# Substitutions in a nanobody against a Nudix hydrolase domain

The surface this nanobody covered, on a Nudix hydrolase domain-containing protein from Actinomycetota, spanned strands bearing leucine and tryptophan, neighboring loops with charged side chains, and one face of a helix. All structures and binding outcomes here were computed, and none was measured in an experiment.

Target sequence: MDPEAPEPVRCVGGIVHDADGRLLLVLRANDPGRGQWSLPGGKVEPGETDAEAVSREMSEETGLLVRPGALAGTVVRGPFEIHDYFCTIADGDPRPGDDALAVRWVDAREYASLEQSGALVADLTTALRDWNALPRRL

Starting nanobody: QLQLVESGGGLVQAGGSMRLSCAASGSISNSFDGWHRQAPGKQRELVAAIRNGKTVYDDSVKGRFTISRDNTKNTVYLQMNSLKVEDTAVYYCARLPFDARPLDYYWGQGTQVTVSS

Modelled complex:
Amino acid sequence: MDPEAPEPVRCVGGIVHDADGRLLLVLRANDPGRGQWSLPGGKVEPGETDAEAVSREMSEETGLLVRPGALAGTVVRGPFEIHDYFCTIADGDPRPGDDALAVRWVDAREYASLEQSGALVADLTTALRDWNALPRRL
Amino acid sequence: QLQLVESGGGLVQAGGSMRLSCAASGSISNSFDGWHRQAPGKQRELVAAIRNGKTVYDDSVKGRFTISRDNTKNTVYLQMNSLKVEDTAVYYCARLPFDARPLDYYWGQGTQVTVSS
Repeated sequence: MDPEAPEPVRCVGGIVHDADGRLLLVLRANDPGRGQWSLPGGKVEPGETDAEAVSREMSEETGLLVRPGALAGTVVRGPFEIHDYFCTIADGDPRPGDDALAVRWVDAREYASLEQSGALVADLTTALRDWNALPRRL
Repeated sequence: QLQLVESGGGLVQAGGSMRLSCAASGSISNSFDGWHRQAPGKQRELVAAIRNGKTVYDDSVKGRFTISRDNTKNTVYLQMNSLKVEDTAVYYCARLPFDARPLDYYWGQGTQVTVSS
């Protein structure tokens, strides 16, 4: 690590599948990835644990109450260090919050269409494949 | 099936104004409607979007660009004022009906906007 480099911005994301194996994605309203689909998530606030941050961001962006579980892995995207956690739904149906342009359960066919059109954030497919978290085929 | 007709674009001097239009051949409801741009050597980025009257703008265009939608003409507009050389790009209209399956974006062919100093 270059000691002169600024500290990375710690972020979290949530990985949620429904009973049919669809993956929850959001259409981002803010950078990084504005106008692209990604996992729901955002910055960890001072004094939050990663689990608290995941729960808050899921509620804010999608309206879901989730139970954060195991860490799937970490992705670096520019100055952001993003820690993505598997989550289960405690309550609710997803709807877009103020910080997301859209929220959708995405099946494997739809995921492939988004990927082919360049609509996914960079490296999302590689990460999800490594974590065995891609949406299931229908 | 859904066709988008983009109009506007061209050459403009810095500080000038230009209006882009994107008409759809059929009615779209409950949709994301947006303008994206791609400068040479860069990735396509969202410039402005509108959904249910709520608007979002890239920080570099806030206060200068305005997106609007005319539901009676099924047309989305981008009014660009105080244009800068860095606004030079190909501009694409994107429209996404959220209830569609599969989830498919409708993209225009793009229109060149060139801002000269």

Numbering runs sequentially along each chain, not by an antibody scheme, and residues belong to the nanobody unless marked as the target's. Each variant was made from, and compared with, the working design: the best one so far.

## Phenylalanine 32 to histidine, phenylalanine 98 to methionine, arginine 101 to glutamate

In this triple mutant, predicted binding was greatly diminished. Phe32 in CDR1 had rested against target Leu27 and Leu101. In CDR3, Phe98 had met target Ala102, and Arg101 had formed a salt bridge with target Glu110. The variant could not be placed reliably, perhaps because it put polarity against leucines and an acid beside an acid.

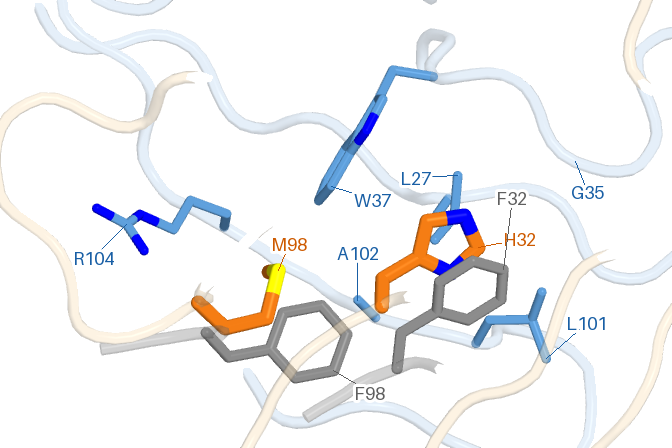
Phenylalanine 32 to histidine and phenylalanine 98 to methionine near target Leu27, Leu101 and Ala102, with old side chains gray, new ones orange and target residues blue. Throughout, dashed lines are the polar contacts of just the one model drawn; the discussion ignores those that don't recur across predictions.

## Tyrosine 57 to histidine, aspartate 58 to tryptophan

These CDR2 substitutions severely compromised predicted affinity. Tyr57 had only grazed target Arg34, while Asp58 had formed a salt bridge with it. Tryptophan cannot supply that charge, though the modelled complex was too uncertain to show a cause.

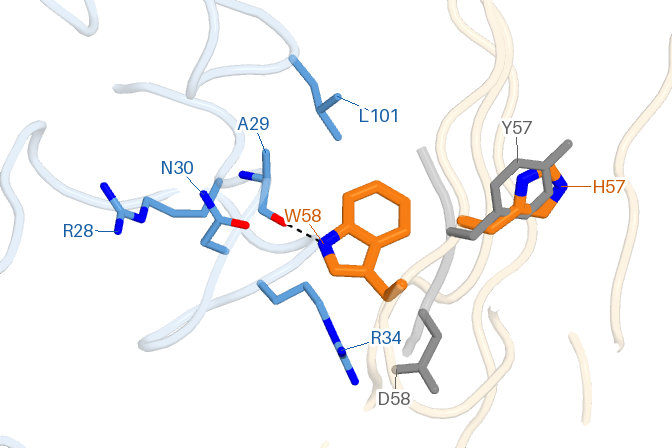
Tyrosine 57 to histidine and aspartate 58 to tryptophan near target Arg34.

## Arginine 51 to aspartate, alanine 100 to glutamate

With Asp51 and Glu100, modelled binding came out far weaker than for the working design. Arg51 in CDR2 had hydrogen-bonded to the backbone of target Leu101, and Ala100 had brushed target Arg104. No dependable arrangement emerged, possibly because aspartate lacks arginine's reach and hydrogen-bond donors.

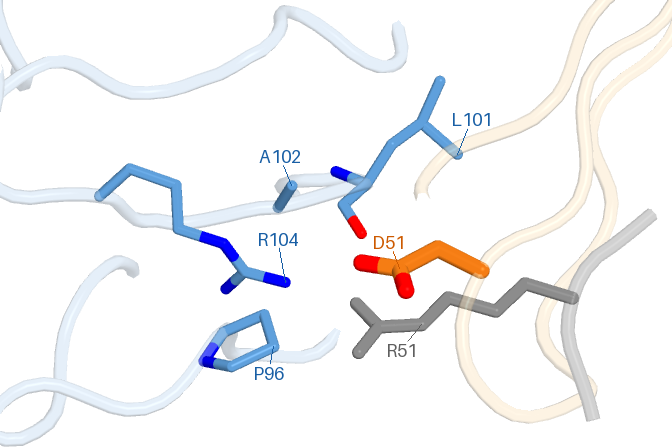
Arginine 51 to aspartate near target Leu101 and Ala102.

## Phenylalanine 32 to tryptophan, tyrosine 57 to histidine, arginine 101 to leucine

This mutant's predicted binding fell sharply, and its position on the target was unresolved. A larger ring may have crowded target Leu27 and Leu101, and leucine could not reproduce Arg101's pairing with target Glu110.

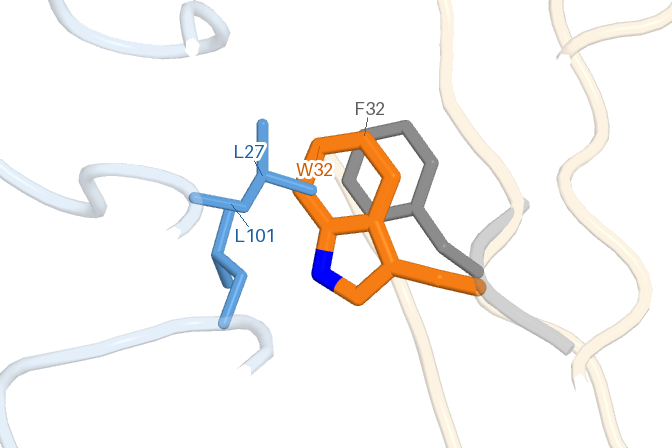
Phenylalanine 32 to tryptophan, superimposed beside target Leu27 and Leu101.

## Tyrosine 57 to alanine, aspartate 58 to serine

These substitutions greatly boosted predicted affinity, and the variant became the working design. Ser58 gave up the salt bridge to target Arg34, but the backbone of Ala57 gained a hydrogen bond to that residue. Removing the bulky ring may have let CDR2 settle closer. Elsewhere, Tyr105 gained contact with target Ser117 and lost its hydrogen bond to target Trp37.

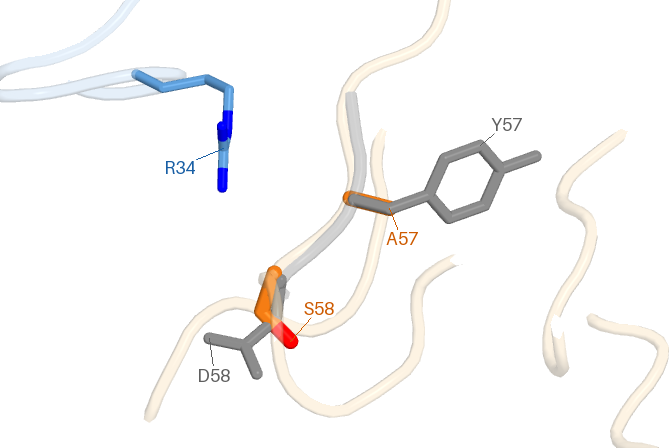
Tyrosine 57 to alanine and aspartate 58 to serine, superimposed beside target Arg34.

## Arginine 101 to histidine, proline 102 to histidine

With two histidines in CDR3, computed binding came out far weaker. Arg101 had paired with Glu110 on the target's helix, and Pro102 had lain against target Arg109 and Glu110. Losing both a dependable positive charge and proline's rigidity might explain why no convincing complex was predicted.

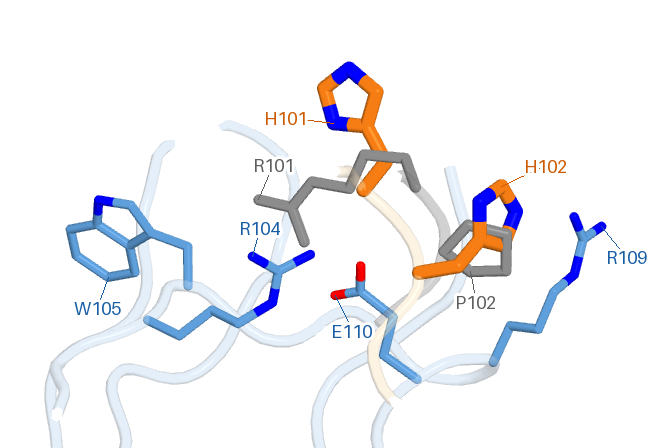
Arginine 101 and proline 102 to histidine near target Arg109 and Glu110.

## Phenylalanine 98 to leucine, arginine 101 to serine

In this mutant, predicted binding was diminished. Leu98 preserved the packing against target Trp37 and Ala102 and the backbone hydrogen bond to target Arg104. Ser101, however, scarcely reached target Glu110, making the lost salt bridge the likelier cause.

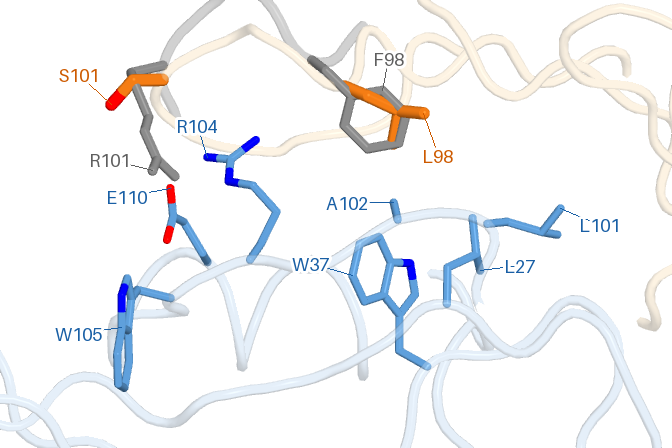
Phenylalanine 98 to leucine and arginine 101 to serine near target Trp37, Ala102 and Glu110.

## Lysine 54 to serine, leucine 96 to methionine

The pair badly compromised modelled affinity and left the binding geometry uncertain. Lys54 in CDR2 had lain along target Leu101 and hydrogen-bonded to the backbone of target Asp98, while Leu96 in CDR3 had met target Trp37. Serine was probably too short to do lysine's two jobs.

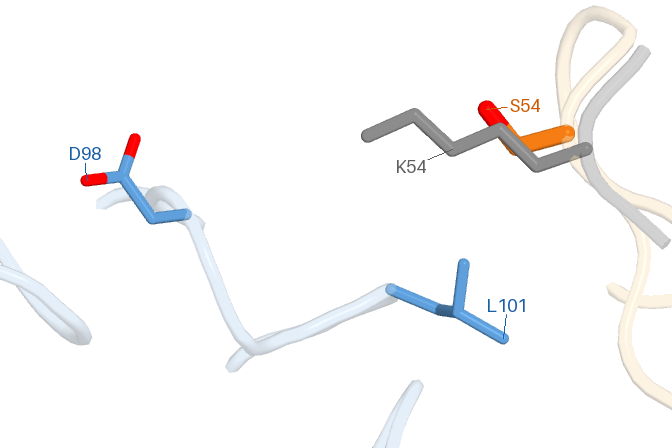
Lysine 54 to serine near target Asp98 and Leu101.

## Phenylalanine 32 to leucine, aspartate 104 to leucine

With leucine at both positions, predicted binding came out weaker. Leu32 still touched target Leu27 but lost the ring's contacts with target Gly35 and Leu101. In CDR3, Leu104 forfeited a salt bridge to target Arg109 and a hydrogen bond to target Ser113. Either substitution could have been responsible.

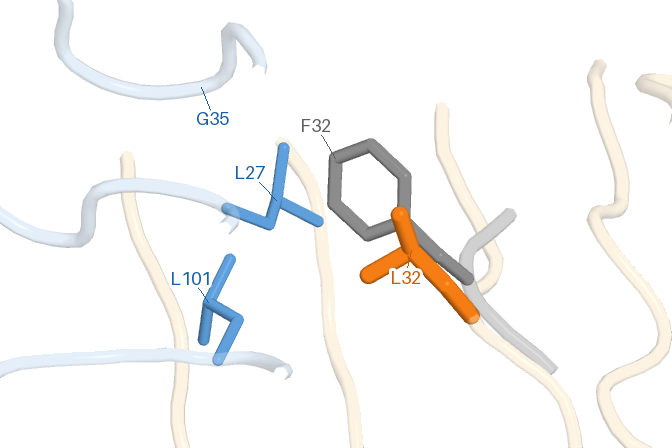
Phenylalanine 32 to leucine near target Leu27, Gly35 and Leu101.

## Lysine 54 to leucine, tyrosine 105 to valine

This mutant's computed binding dropped steeply, with no trustworthy placement. Leucine could not donate Lys54's hydrogen bond to target Asp98. In CDR3, Tyr105 had covered target Leu114, Ser117 and Ala119, a patch probably too broad for valine.

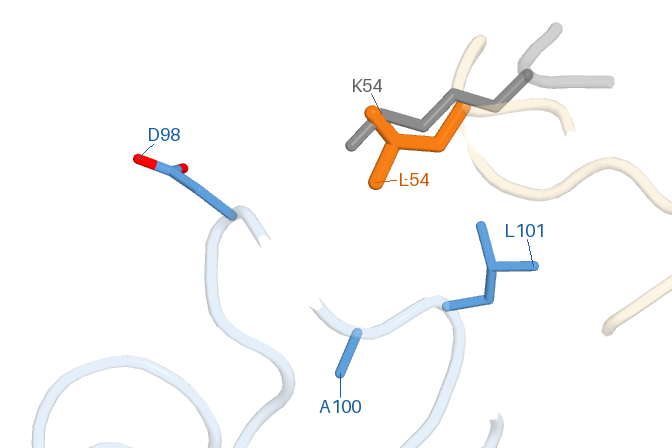
Lysine 54 to leucine near target Asp98, Ala100 and Leu101.

## Leucine 96 to phenylalanine, proline 102 to arginine

These substitutions cut predicted affinity drastically. Leu96 had sat against target Trp37, where a ring may not have fitted, and replacing Pro102 risked putting positive charge beside target Arg109. The new contacts could not be established.

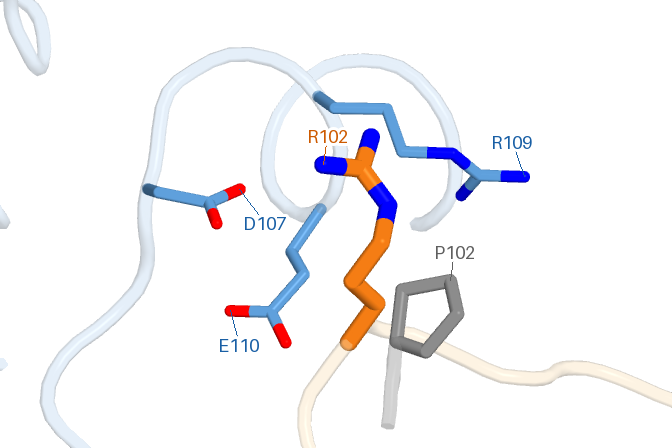
Proline 102 to arginine, superimposed beside target Asp107, Arg109 and Glu110.

## Arginine 51 to tryptophan, leucine 103 to arginine, tyrosine 105 to alanine

With all three, modelled binding came out far weaker, and no clear orientation emerged. Leu103 had nestled among target Trp37, Arg104 and Glu110. Arginine there, with alanine replacing Tyr105, probably removed much of CDR3's nonpolar packing, while Trp51 may have disrupted the hydrogen bond to target Leu101.

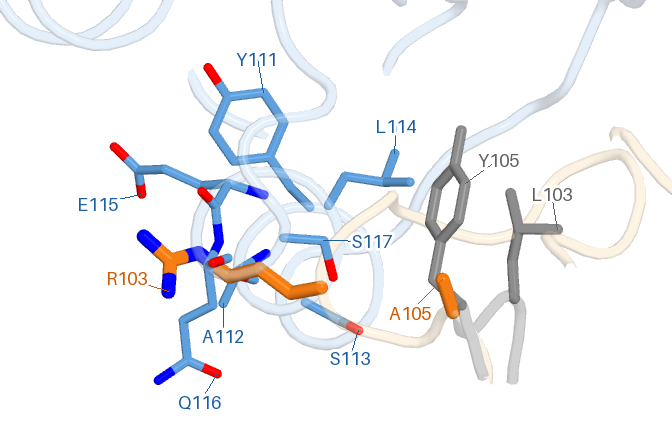
Leucine 103 to arginine and tyrosine 105 to alanine, superimposed beside target Ser113, Leu114 and Ser117.

## Serine 58 to aspartate, phenylalanine 98 to isoleucine

In this mutant, predicted binding was enhanced, and both substitutions were carried forward. Asp58, like serine, only skimmed target Arg34, and Ile98 kept phenylalanine's contacts. The benefit may have come from nearby adjustments: Ala100 gained a backbone hydrogen bond to target Arg104, and Leu103 reached target Leu114.

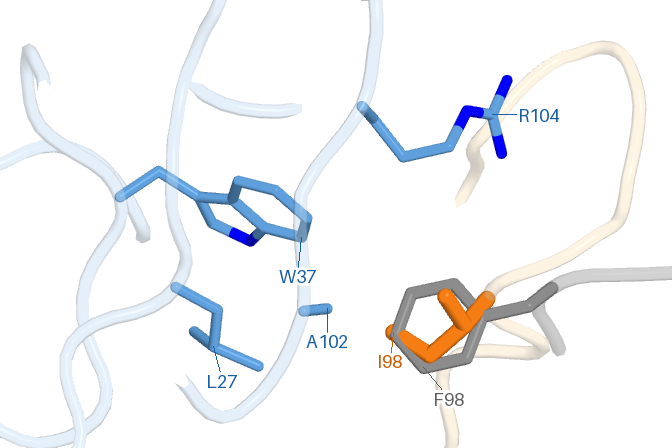
Phenylalanine 98 to isoleucine near target Trp37, Ala102 and Arg104.

## Threonine 55 to isoleucine, isoleucine 98 to phenylalanine, aspartate 104 to arginine

This combination compromised predicted affinity. Position 55 in CDR2 made no lasting target contact before or after. Arg104 traded aspartate's hydrogen bond with target Ser113 for packing against target Ser113 and Ser117. Positions 98 and 100 lost their backbone hydrogen bonds to the target's own Arg104, and framework Asp59 lost its salt bridge to target Arg34, losses that may have outweighed the added packing.

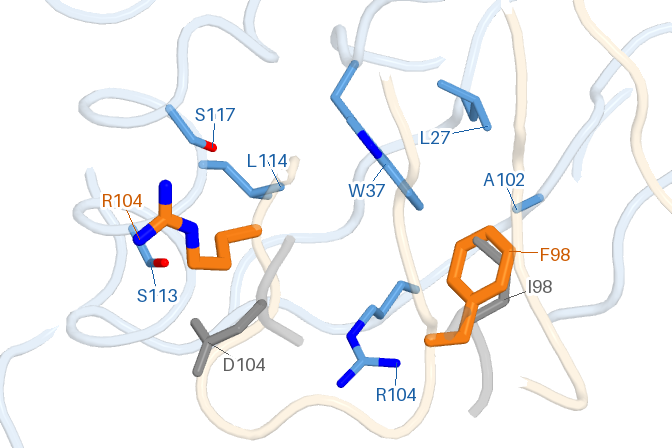
Isoleucine 98 to phenylalanine and aspartate 104 to arginine near target Trp37, Ser113 and Ser117.

## Asparagine 30 to aspartate, isoleucine 98 to phenylalanine, aspartate 104 to arginine

With these substitutions, predicted binding came out stronger, giving a new working design. Phe98 packed against target Arg104 instead of hydrogen-bonding to it, the nanobody's Arg104 merely grazed target Ser113, and Arg101 gained a salt bridge to target Asp107. This variant differed from the previous one only at positions 30, in CDR1, and 55. Neither steadily touched the target, so their contacts did not explain the reversal.

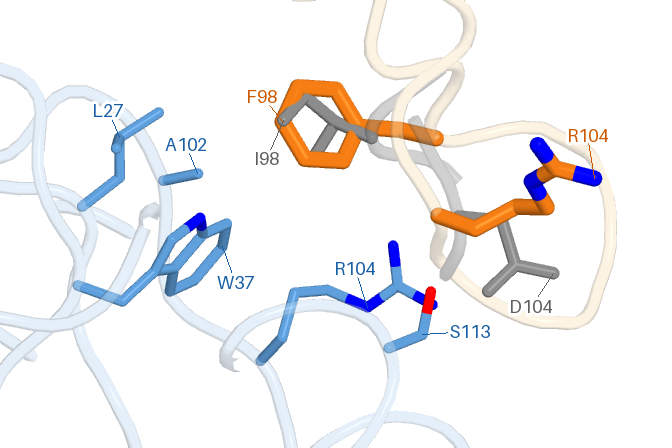
Isoleucine 98 to phenylalanine and aspartate 104 to arginine near target Trp37, Arg104 and Ser113.

## Alanine 57 to tyrosine, arginine 101 to isoleucine

This mutant's predicted binding was greatly diminished. Tyr57 lost alanine's backbone hydrogen bond to target Arg34. Ile101 gave up the salt bridges to target Asp107 and Glu110 and only brushed target Arg109. Both losses plausibly mattered.

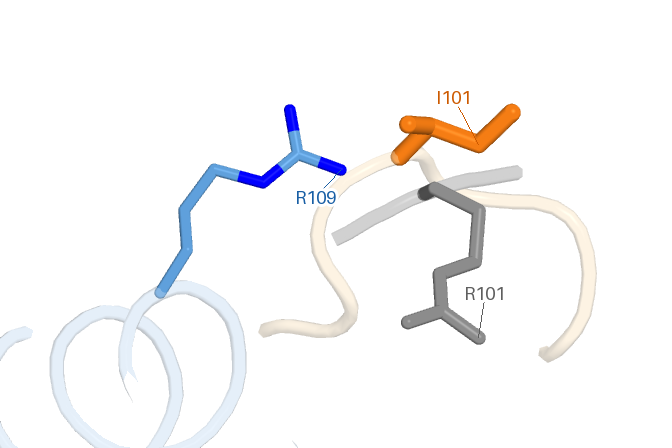
Arginine 101 to isoleucine, superimposed beside target Arg109.

## The resulting design and what the target favored

The best design overall carried asparagine 30 to aspartate, tyrosine 57 to alanine and aspartate 104 to arginine, with positions 58 and 98 back at their starting residues. Its predicted binding was far stronger than the start's, and its interface was modelled with confidence.

Final nanobody: QLQLVESGGGLVQAGGSMRLSCAASGSISDSFDGWHRQAPGKQRELVAAIRNGKTVADDSVKGRFTISRDNTKNTVYLQMNSLKVEDTAVYYCARLPFDARPLRYYWGQGTQVTVSS

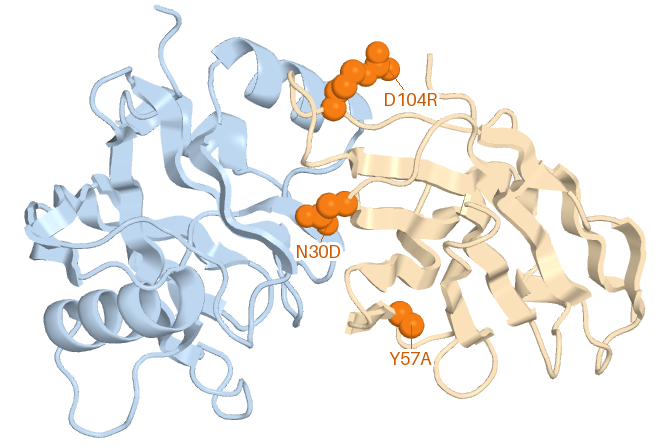
The whole final complex, with the target pale blue, the nanobody pale orange and side chains that differ from the start as orange spheres.

Because substitutions always came in groups, preferences at single positions remain inferences. At the center, the predictions favored nonpolar packing: Phe32 on target Leu27 and Leu101, and Leu96, Leu103 and either phenylalanine or isoleucine at 98 around target Trp37. Along the target's helix, they favored Pro102, a broad ring at 105, and Arg101 reaching target Asp107 and Glu110.

In CDR2, they favored the long hydrogen-bond donors Arg51 and Lys54 for the target's backbone, plus a small residue at 57 beside target Arg34. They disfavored combinations that replaced those donors, shrank the rings at 32 or 105, or removed the positive charge at 101.